The site on this target, the predicted thiol-disulfide oxidoreductase YuxK (DCC family, from Chloroflexota), mixes many arginines with a few acidic residues, nonpolar side chains and exposed loop backbone. An antibody Fv must accommodate all that charge while fitting the surface between.

Target: MGEIVLIFDGWCGFCTRAARWIRRWDRRGRVRLVPCQRPGAPERYGLTRAQCEEAAWAITPDGQRHRGAAAVLAALDGALGWPGLLRLYAFPPIRWLVDGLYEQIAWHRGRLPGVRPYCEEHPEECGA

Starting Fv: VH: DVQLVESGGGLVQPGGSRKLSCAASGFTISDYDMHWVRQAPEKGLEWVAYIRGEDGDKYYADTVKGRFTISRDNPKNTLFLQMTSLRSEDTAMYYCARLTEYSIRHPRYLDVWGAGTTVTVSS VL: DIQLTQSPASLAVSLGQRVTISCRASESVSNGGVSFLQWYQQKPGQPPKLLIYAASNLASGVPARFSGSGSGTDFSLNIHPVEEDDIAMYFCQQHWDVPMTFGGGTKLEIK

In silico complex, binder last:
């Protein structure tokens, strides 16, 4: 299972909490966590800053970019060493369900419990 | 010019400790994932440990987990490997190496190697 | 962990001959048309030096007499014509999955 890059909003406390859980589960280091606000990071992965602030993104080893729910599933595949979560996304009923759930969580993320944002704890990694 | 220079090897008794250093020049070590790779005389190359450039996370081979600690001093641009509870199986030439930056088009590989420092564990 | 098996373990050839070194992975190291397999050359008393990356791409400064091929689990390094400067150990290395692993090495000597 190749290296997965997960780009997350480093100023979002909930997003930081989610990234910390993925890091905890990723015992072998298959998922590289990158805050969207790291200088040059969005461009390195073919993204705009607005894109990675709006939703999470993942880059799989084949170079494809995945947004939102697909990005989370790719990251979980890497973190847990499970080869199939992103493949399940190909089934329309599953895709519609997880996309819907992701968008509800993303829309409400300002109200959700979180931790100190990543960029607040590590300002040097976010251009400060 | 990019260069890595290891030091700190030598003869150590079983159960002993040794700290290896790797001085980098021509680049900033915190911009890259830095690795330790060892080579026993009768065996091939074995990955030992690495430290991620961006966040400093550390990962170890199962054969050394709990006994070895990788670290770095970014102001001095120096990588370290603290070895404890050394065994005869740890006898090897120890190399520090730099992993290339991320590329969508190509896999990453070890592009810069030091000359190595020998650790010999014998009674 | 992905194990890499190289063959032969050693060989001696005359100058100008062709050498083929094989590397077999215990599971595929290829994905999306990209092979996560490298070849390194290690001359006596020196650290390893990259020869081939992504199975078939020559590293900068490597002579054209070196070539790599293969995909999935089976890979080859070819040297033709062999020169005296090629006396070395040769290692394949995968970085598809963690930890990265190396083949056992192949020693090339000139008869």
């Amino acid at each position: 299972m190749g290296e997965i890059v997960l780009i997350f909003d480093g100023w979002c406390g909930f997003c930081t909490r989610a990234a910390r859980w993925i890091r905890r589960w990723d015992r072998r280091g298959r998922v590289r966590l990158v805050p969207c606000q790291r200088p040059g990071a969005p461009e390195r992965y073919g993204l705009t800053r607005a894109q990675c602030e709006e939703a999470a993104w993942a880059i799989t080893p084949d170079g494809q970019r995945h947004r939102g729910a697909a990005a989370v599933l790719a990251a979980l595949d890497g973190a847990l060493g499970w080869p199939g979560l992103l493949r399940l996304y190909a089934f329309p009923p599953i895709r519609w369900l997880v996309d819907g759930l992701y968008e509800q969580i993303a829309w409400h993320r300002g109200r959700l419990p979180g931790v100190r944002p990543y960029c607040e704890e590590h300002p040097e990694e976010c251009g400060a | 010019d990019v260069q890595l220079v290891e030091s700190g090897g030598g003869l150590v008794q079983p159960g002993g400790s040794r700290k290896l250093s790797c001085a980098a020049s021509g680049f900033t070590i915190s911009d890259y994932d830095m690795h330790w790779v060892r080579q026993a005389p009768e065996k091939g190359l074995e990955w030992v440990a690495y430290i991620r450039g961006e966040d400093g996370d550390k990962y170890y081979a199962d054969t050394v987990k709990g006994r070895f600690t990788i670290s770095r001093d970014n102001p001095k641009n120096t990588l370290f490997l603290q070895m404890t509870s050394l065994r005869s199986e740890d006898t090897a030439m120890y190399y520090c190496a730099r992993l290339t930056e991320y590329s969508i088009r190509h896999p990453r590989y070890l592009d810069v190697w030091g000359a190595g420092t020998t650790v010999t564990v014998s009674s | 962990d992905i194990q890499l098996t190289q063959s032969p373990a050693s060989l001696a050839v005359s100058l100008g001959q062709r050498v083929t070194i094989s590397c077999r992975a215990s599971e595929s190291v290829s994905n999306g048309g990209v092979s996560f397999l490298q070849w390194y050359q290690q001359k006596p008393g020196q650290p390893p030096k990259l020869l081939i990356y992504a199975a078939s791409n020559l590293a900068s400064g490597v002579p054209a007499r070196f070539s790599g091929s293969g995909s999935g689990t089976d890979f080859s390094l070819n040297i033709h014509p062999v020169e005296e400067d090629d006396i070395a150990m040769y290692f394949c290395q995968q970085h598809w999955d963690v930890p990265m692993t190396f083949g056992g090495g192949t020693k090339l000597e000139i008869k």

Every structure and binding outcome here is predicted by modelling the complex, not measured. Numbering is sequential along each chain. Binder residues are marked heavy or light, and unmarked residues belong to the target. The baseline is the best design so far.

## Trial 1

Heavy Arg105 has no stable contact, and light Phe36 rests on Pro61. What do heavy R105N and light F36Y do?

Result: The design ranks higher and becomes the baseline. Heavy Asn105 lies against Asp62 and hydrogen-bonds to its backbone, while light Tyr36 only grazes Pro61. The new bond may explain the gain, though neither mutation is tested alone.

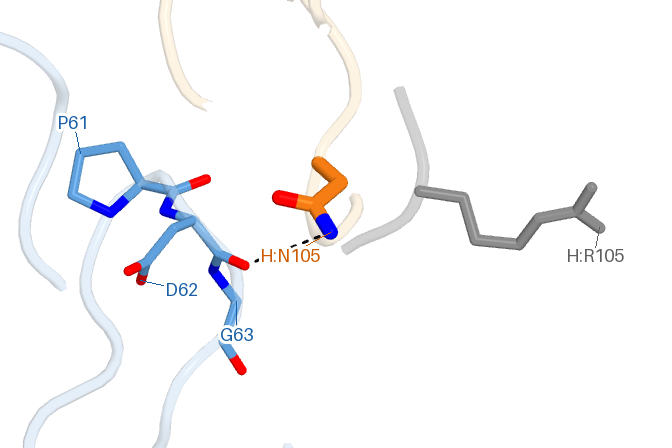
Heavy R105N near Pro61, Asp62 and Gly63, with the old side chain gray, the new one orange and the target blue. Only one of the repeated predictions is pictured each time, with dashes for its possible hydrogen bonds; a bond that most other predictions lack is treated as absent in the text.

## Trial 2

Heavy Tyr102 sits against Val5 and Tyr45, and heavy Asn105 bonds to Asp62. How do heavy Y102R and N105S fare?

Result: The pair ranks far lower. The model cannot place the binder reliably, so contacts offer no explanation.

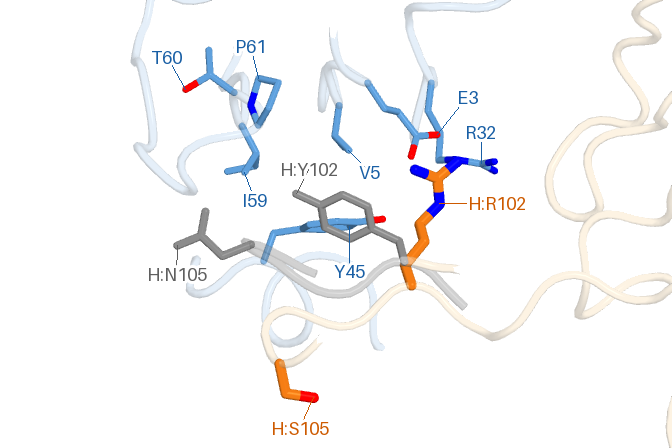
Heavy Y102R and N105S, overlaid on the earlier pose, near Val5, Tyr45 and Pro61.

## Trial 3

Heavy Asp57 forms a salt bridge with Arg23, and light Trp96 covers Met1, Gly2 and Pro61. What follows from heavy D57Y with light W96L?

Result: They are expected to hurt badly, and the pose becomes uncertain. Losing either the charge or the broad ring could be responsible.

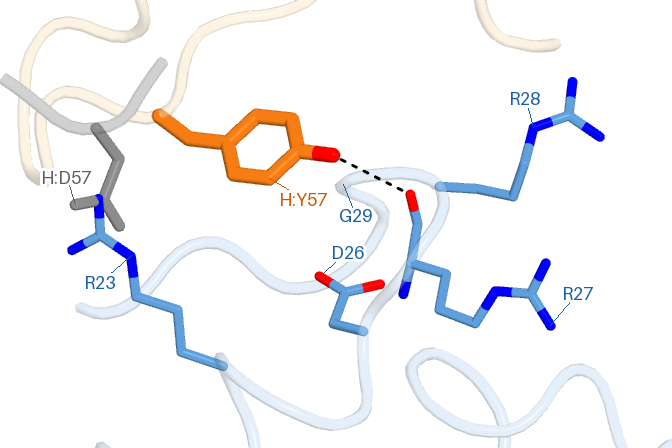
Heavy D57Y near Arg23, Arg27 and Arg28.

## Trial 4

Light Asp97 pairs with Arg30 and hydrogen-bonds to the Met1 backbone, while light Pro99 skims Arg28. What about light D97E and P99R?

Result: This variant ranks much lower. Light Glu97 keeps the salt bridge but loses Met1, and light Arg99 finds no lasting partner. The longer acid may fit poorly, or replacing proline may loosen the loop.

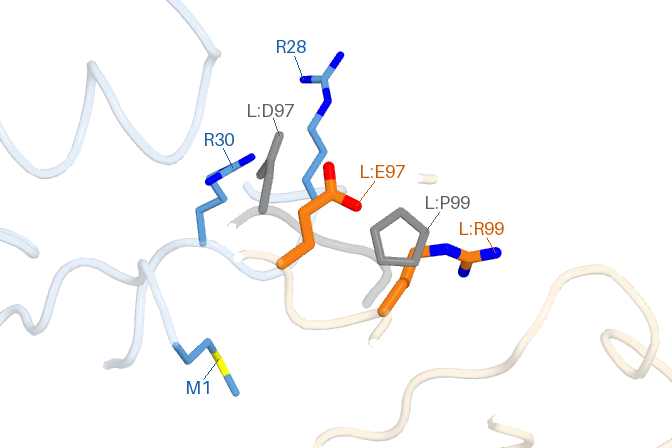
Light D97E and P99R near Met1, Arg28 and Arg30.

## Trial 5

Heavy Asp33 pairs with Arg32, and heavy Tyr102 meets Val5 and Tyr45. Do heavy D33N and Y102I help or hurt?

Result: They are expected to hurt greatly, and no dependable pose emerges. Neutralizing the acid is one possible cause, and removing the ring another.

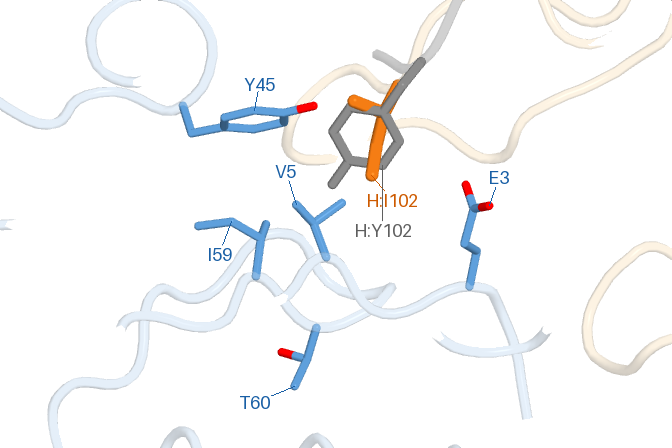
Heavy Y102I near Val5, Tyr45 and Ile59.

## Trial 6

Heavy Asp33 bridges to Arg32, and light Asp97 engages Arg30 and Met1. Where do heavy D33Y and light D97Q rank?

Result: Far lower, with the binder's placement unresolved. Both mutations remove an arginine's acidic partner, a plausible cost.

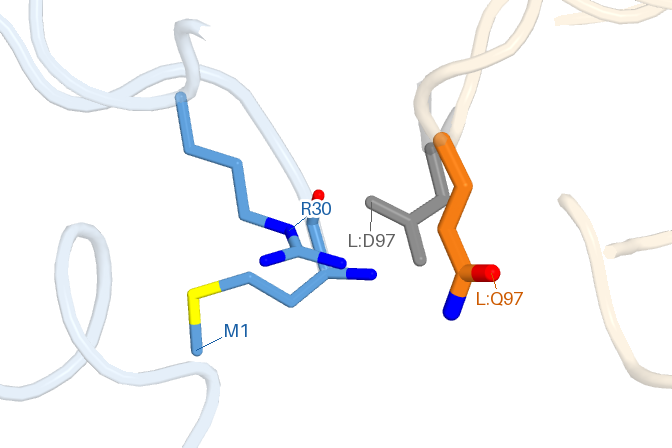
Light D97Q, overlaid on the earlier pose, near Met1 and Arg30.

## Trial 7

Heavy Glu54 forms salt bridges with Arg32 and Arg38, and heavy Tyr102 contacts Val5 and Tyr45. What comes of heavy E54S and Y102F?

Result: The design ranks far below the baseline. Heavy Phe102 preserves the packing, whereas heavy Ser54 merely brushes the arginines. The lost salt bridges seem the likelier cause, though the missing hydroxyl could also matter.

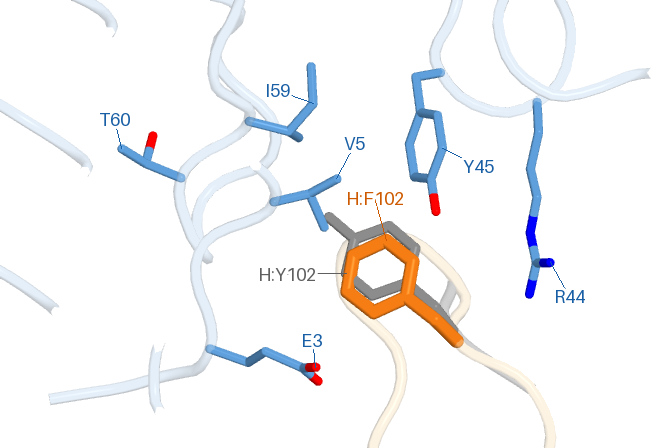
Heavy Y102F near Val5, Arg44 and Tyr45.

## Trial 8

Light Gly32, in CDR-L1, makes no consistent contact. What does light G32S change?

Result: It is expected to help and is carried forward. Light Ser32 settles against Asp62 and the pose shifts, bringing heavy Trp47 and Tyr50 onto Met1, while heavy Asn105 loses its hydrogen bond. The added contact and a less flexible loop may favor this seating.

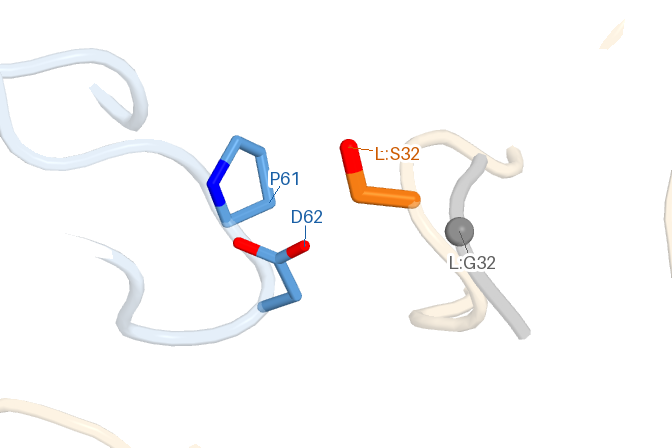
Light G32S near Pro61 and Asp62, with the old binder overlaid on the new pose.

## Trial 9

Heavy Arg108 pairs with Glu3 and bonds to the Met1 backbone, but lies near the like-charged Arg32. Light Val34 touches Pro61. How do heavy R108G and light V34M compare?

Result: They rank much lower. Neither new residue holds a contact, and the pose moves, taking heavy Trp47 and Tyr50 off Met1. Any relief from repulsion appears too small to cover the losses.

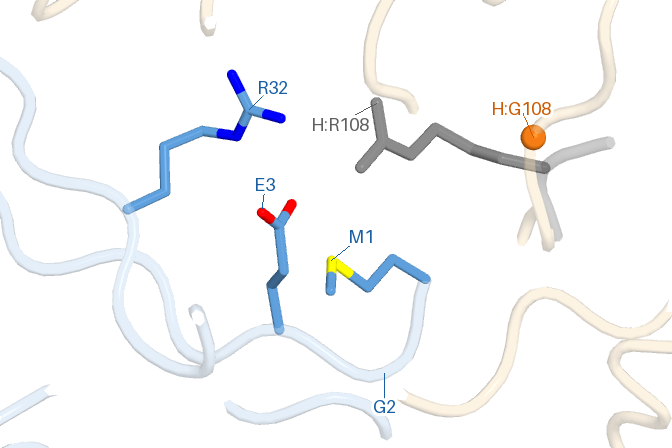
Heavy R108G near Met1, Glu3 and Arg32.

## Trial 10

Light Trp96 spans Glu3, Ile4, Arg30 and Pro61 and shares a backbone bond with Met1. Light Asp97 pairs with Arg28 and Arg30. What happens with light W96Q and D97W?

Result: A large drop in rank follows, with no trustworthy pose. A tryptophan one position along probably cannot replace the original ring and charge.

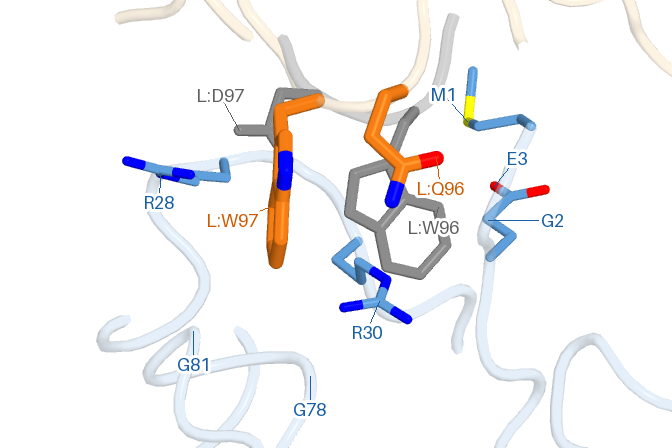
Light W96Q and D97W near Met1, Glu3, Arg28 and Arg30.

## Trial 11

Heavy Tyr50 lies against Met1. What is the effect of heavy Y50F, which removes only a hydroxyl?

Result: It is expected to hurt. Heavy Phe50 still meets Met1, but heavy Arg52 loses its bond to the Gly29 backbone and light Trp96 leaves Ile4. The hydroxyl may help position neighboring residues.

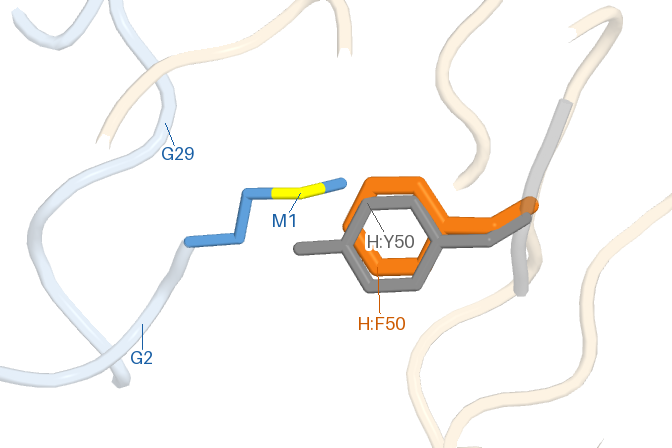
Heavy Y50F near Met1, Gly2 and Gly29.

## Trial 12

Heavy Tyr59 hydrogen-bonds to Arg23 and touches Gly29, while light Asp97 pairs with Arg28 and Arg30. How do heavy Y59L and light D97E rank?

Result: Far lower. Heavy Leu59 makes only glancing contacts, and light Glu97 forms neither salt bridge. As in trial 4, keeping the charge may not suffice if its reach changes.

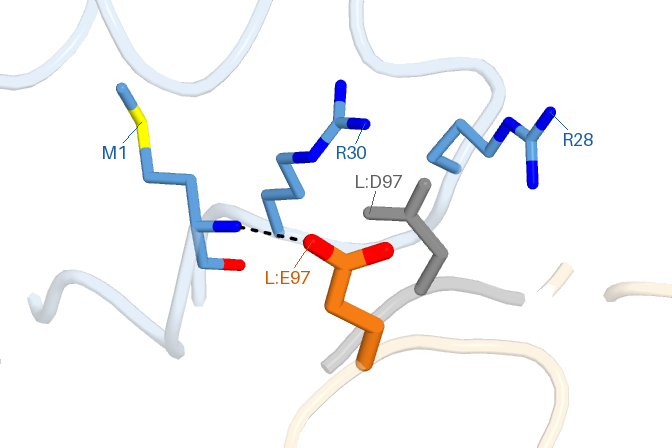
Light D97E near Met1, Arg28 and Arg30.

## Trial 13

Heavy Arg52 bonds to the backbone of Gly29 and Val31, close to the like-charged Arg32. Heavy Asp57 pairs with Arg23. What do heavy R52I and D57G bring?

Result: The pair ranks lower. Heavy Ile52 cannot make those side-chain hydrogen bonds, and heavy Gly57 loses contact. In the shifted pose heavy Asp55 takes over Arg23, perhaps cushioning the loss.

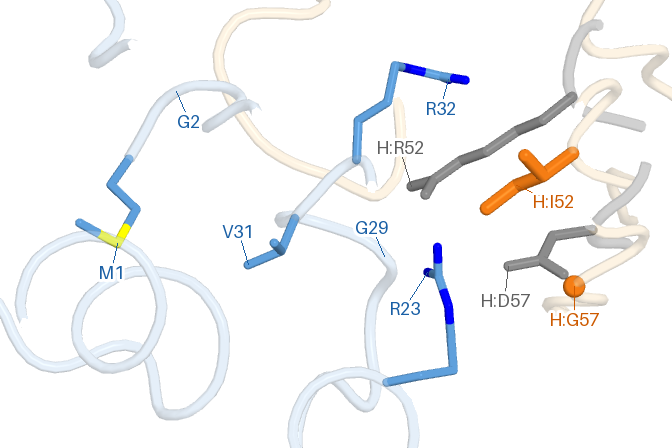
Heavy R52I and D57G near Arg23, Gly29, Val31 and Arg32.

## Trial 14

Heavy Arg108 engages Glu3 and Met1, and light Asn31 touches Pro61. What about heavy R108G with light N31V?

Result: They are expected to hurt substantially. Light Val31 keeps Pro61, but heavy Gly108 has no steady partner. Together with trial 9, this points to the lost arginine without isolating it.

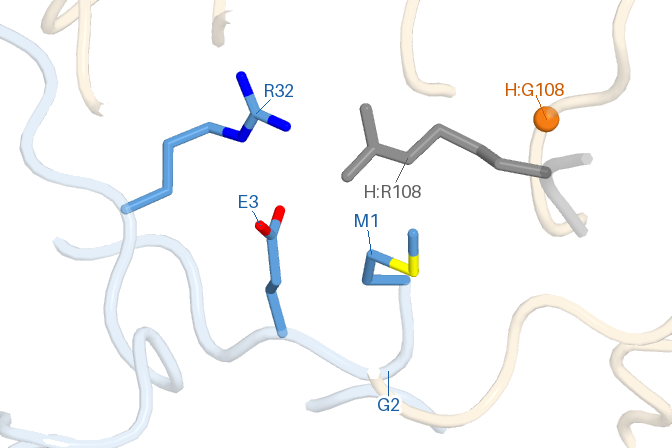
Heavy R108G near Met1, Gly2, Glu3 and Arg32.

## Trial 15

Heavy Tyr50 contacts Met1, and heavy Tyr59 meets Arg23 and Gly29. How do the smaller, polar heavy Y50Q and Y59D fare?

Result: They rank far lower and leave the pose in doubt. An added acid near arginines apparently does not make up for the missing rings.

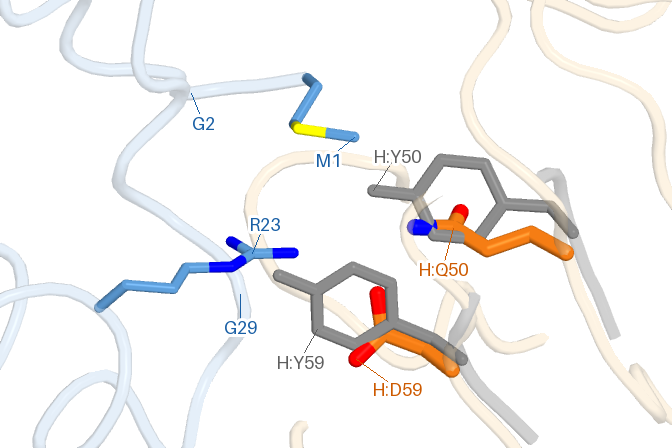
Heavy Y50Q and Y59D near Met1, Arg23 and Gly29.

## Trial 16

Heavy Tyr50 rests on Met1, and light Asp97 bridges Arg28 and Arg30. What do heavy Y50F and light D97I do together?

Result: The design ranks much lower, and its placement is unreliable. Heavy Y50F alone costs less, suggesting that a nonpolar residue facing these arginines adds to the harm.

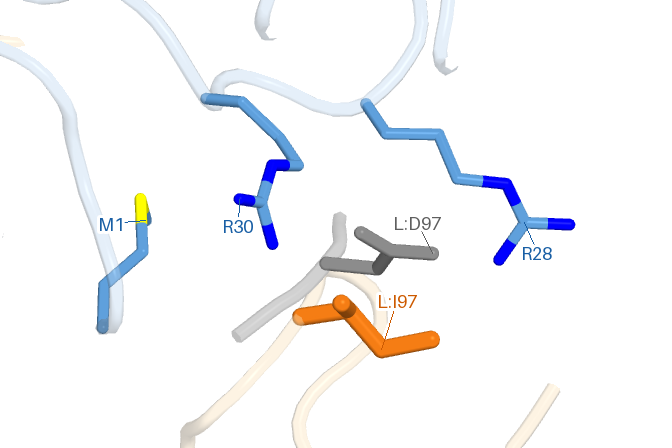
Light D97I near Met1, Arg28 and Arg30.

## Trial 17

Heavy Tyr102 lies against Val5 and Tyr45, and its backbone bonds to Arg44. Light Tyr36 touches Glu3 and Pro61. What comes of heavy Y102R and light Y36M?

Result: The pair ranks higher and is kept. Heavy Arg102 retains Val5, hydrogen-bonds to the backbone of Glu3 and Thr60, and bonds through its own backbone to Tyr45. Heavy Ser103 and Ile104 gain contacts with Arg44, while light Met36 keeps its predecessor's partners.

Arginine's long stem and polar tip may suit this spot, but neither mutation earns sole credit. Heavy Y102R also appears in the far lower-ranked trial 2, so its value probably depends on the accompanying mutations or the intervening shift in pose.

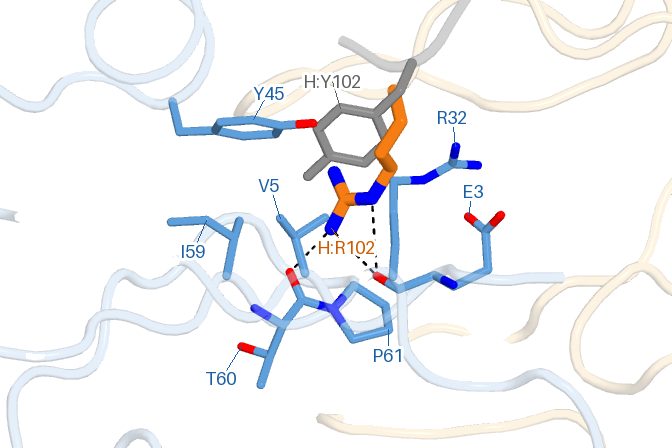
Heavy Y102R near Glu3, Val5, Tyr45 and Thr60.

## What the target wants

The best design comes from trial 17. It carries heavy Y102R and R105N with light G32S and F36M, ranks far above the start, and has a confidently predicted interface.

Final Fv: VH: DVQLVESGGGLVQPGGSRKLSCAASGFTISDYDMHWVRQAPEKGLEWVAYIRGEDGDKYYADTVKGRFTISRDNPKNTLFLQMTSLRSEDTAMYYCARLTERSINHPRYLDVWGAGTTVTVSS VL: DIQLTQSPASLAVSLGQRVTISCRASESVSNSGVSMLQWYQQKPGQPPKLLIYAASNLASGVPARFSGSGSGTDFSLNIHPVEEDDIAMYFCQQHWDVPMTFGGGTKLEIK

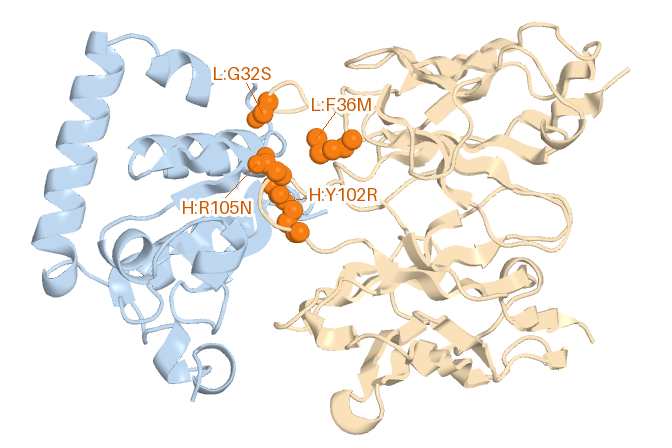
The final complex, with the target pale blue, the binder pale orange and the changed side chains as orange spheres.

The predictions favor acids facing the target's arginines: heavy Asp33 at Arg32, heavy Glu54 at Arg38, heavy Asp57 at Arg23, heavy Glu101 at Arg44 (never varied), and light Asp97 at Arg28 and Arg30. Binder arginines fit where they find acid or backbone partners, as heavy Arg52, Arg102 and Arg108 do.

Around the target's N-terminus, the models favor the rings of heavy Tyr50, with its hydroxyl, and light Trp96. They also favor a small serine at light 32 against Asp62, with light Val34 and Met36 beside Pro61.

The predictions argue against neutralizing the acids, lengthening light Asp97, stripping heavy Arg52 or Arg108, and shrinking heavy Tyr50, heavy Tyr59 or light Trp96. Most of these warnings rest on paired mutations, so only light G32S and heavy Y50F give direct evidence for a single position.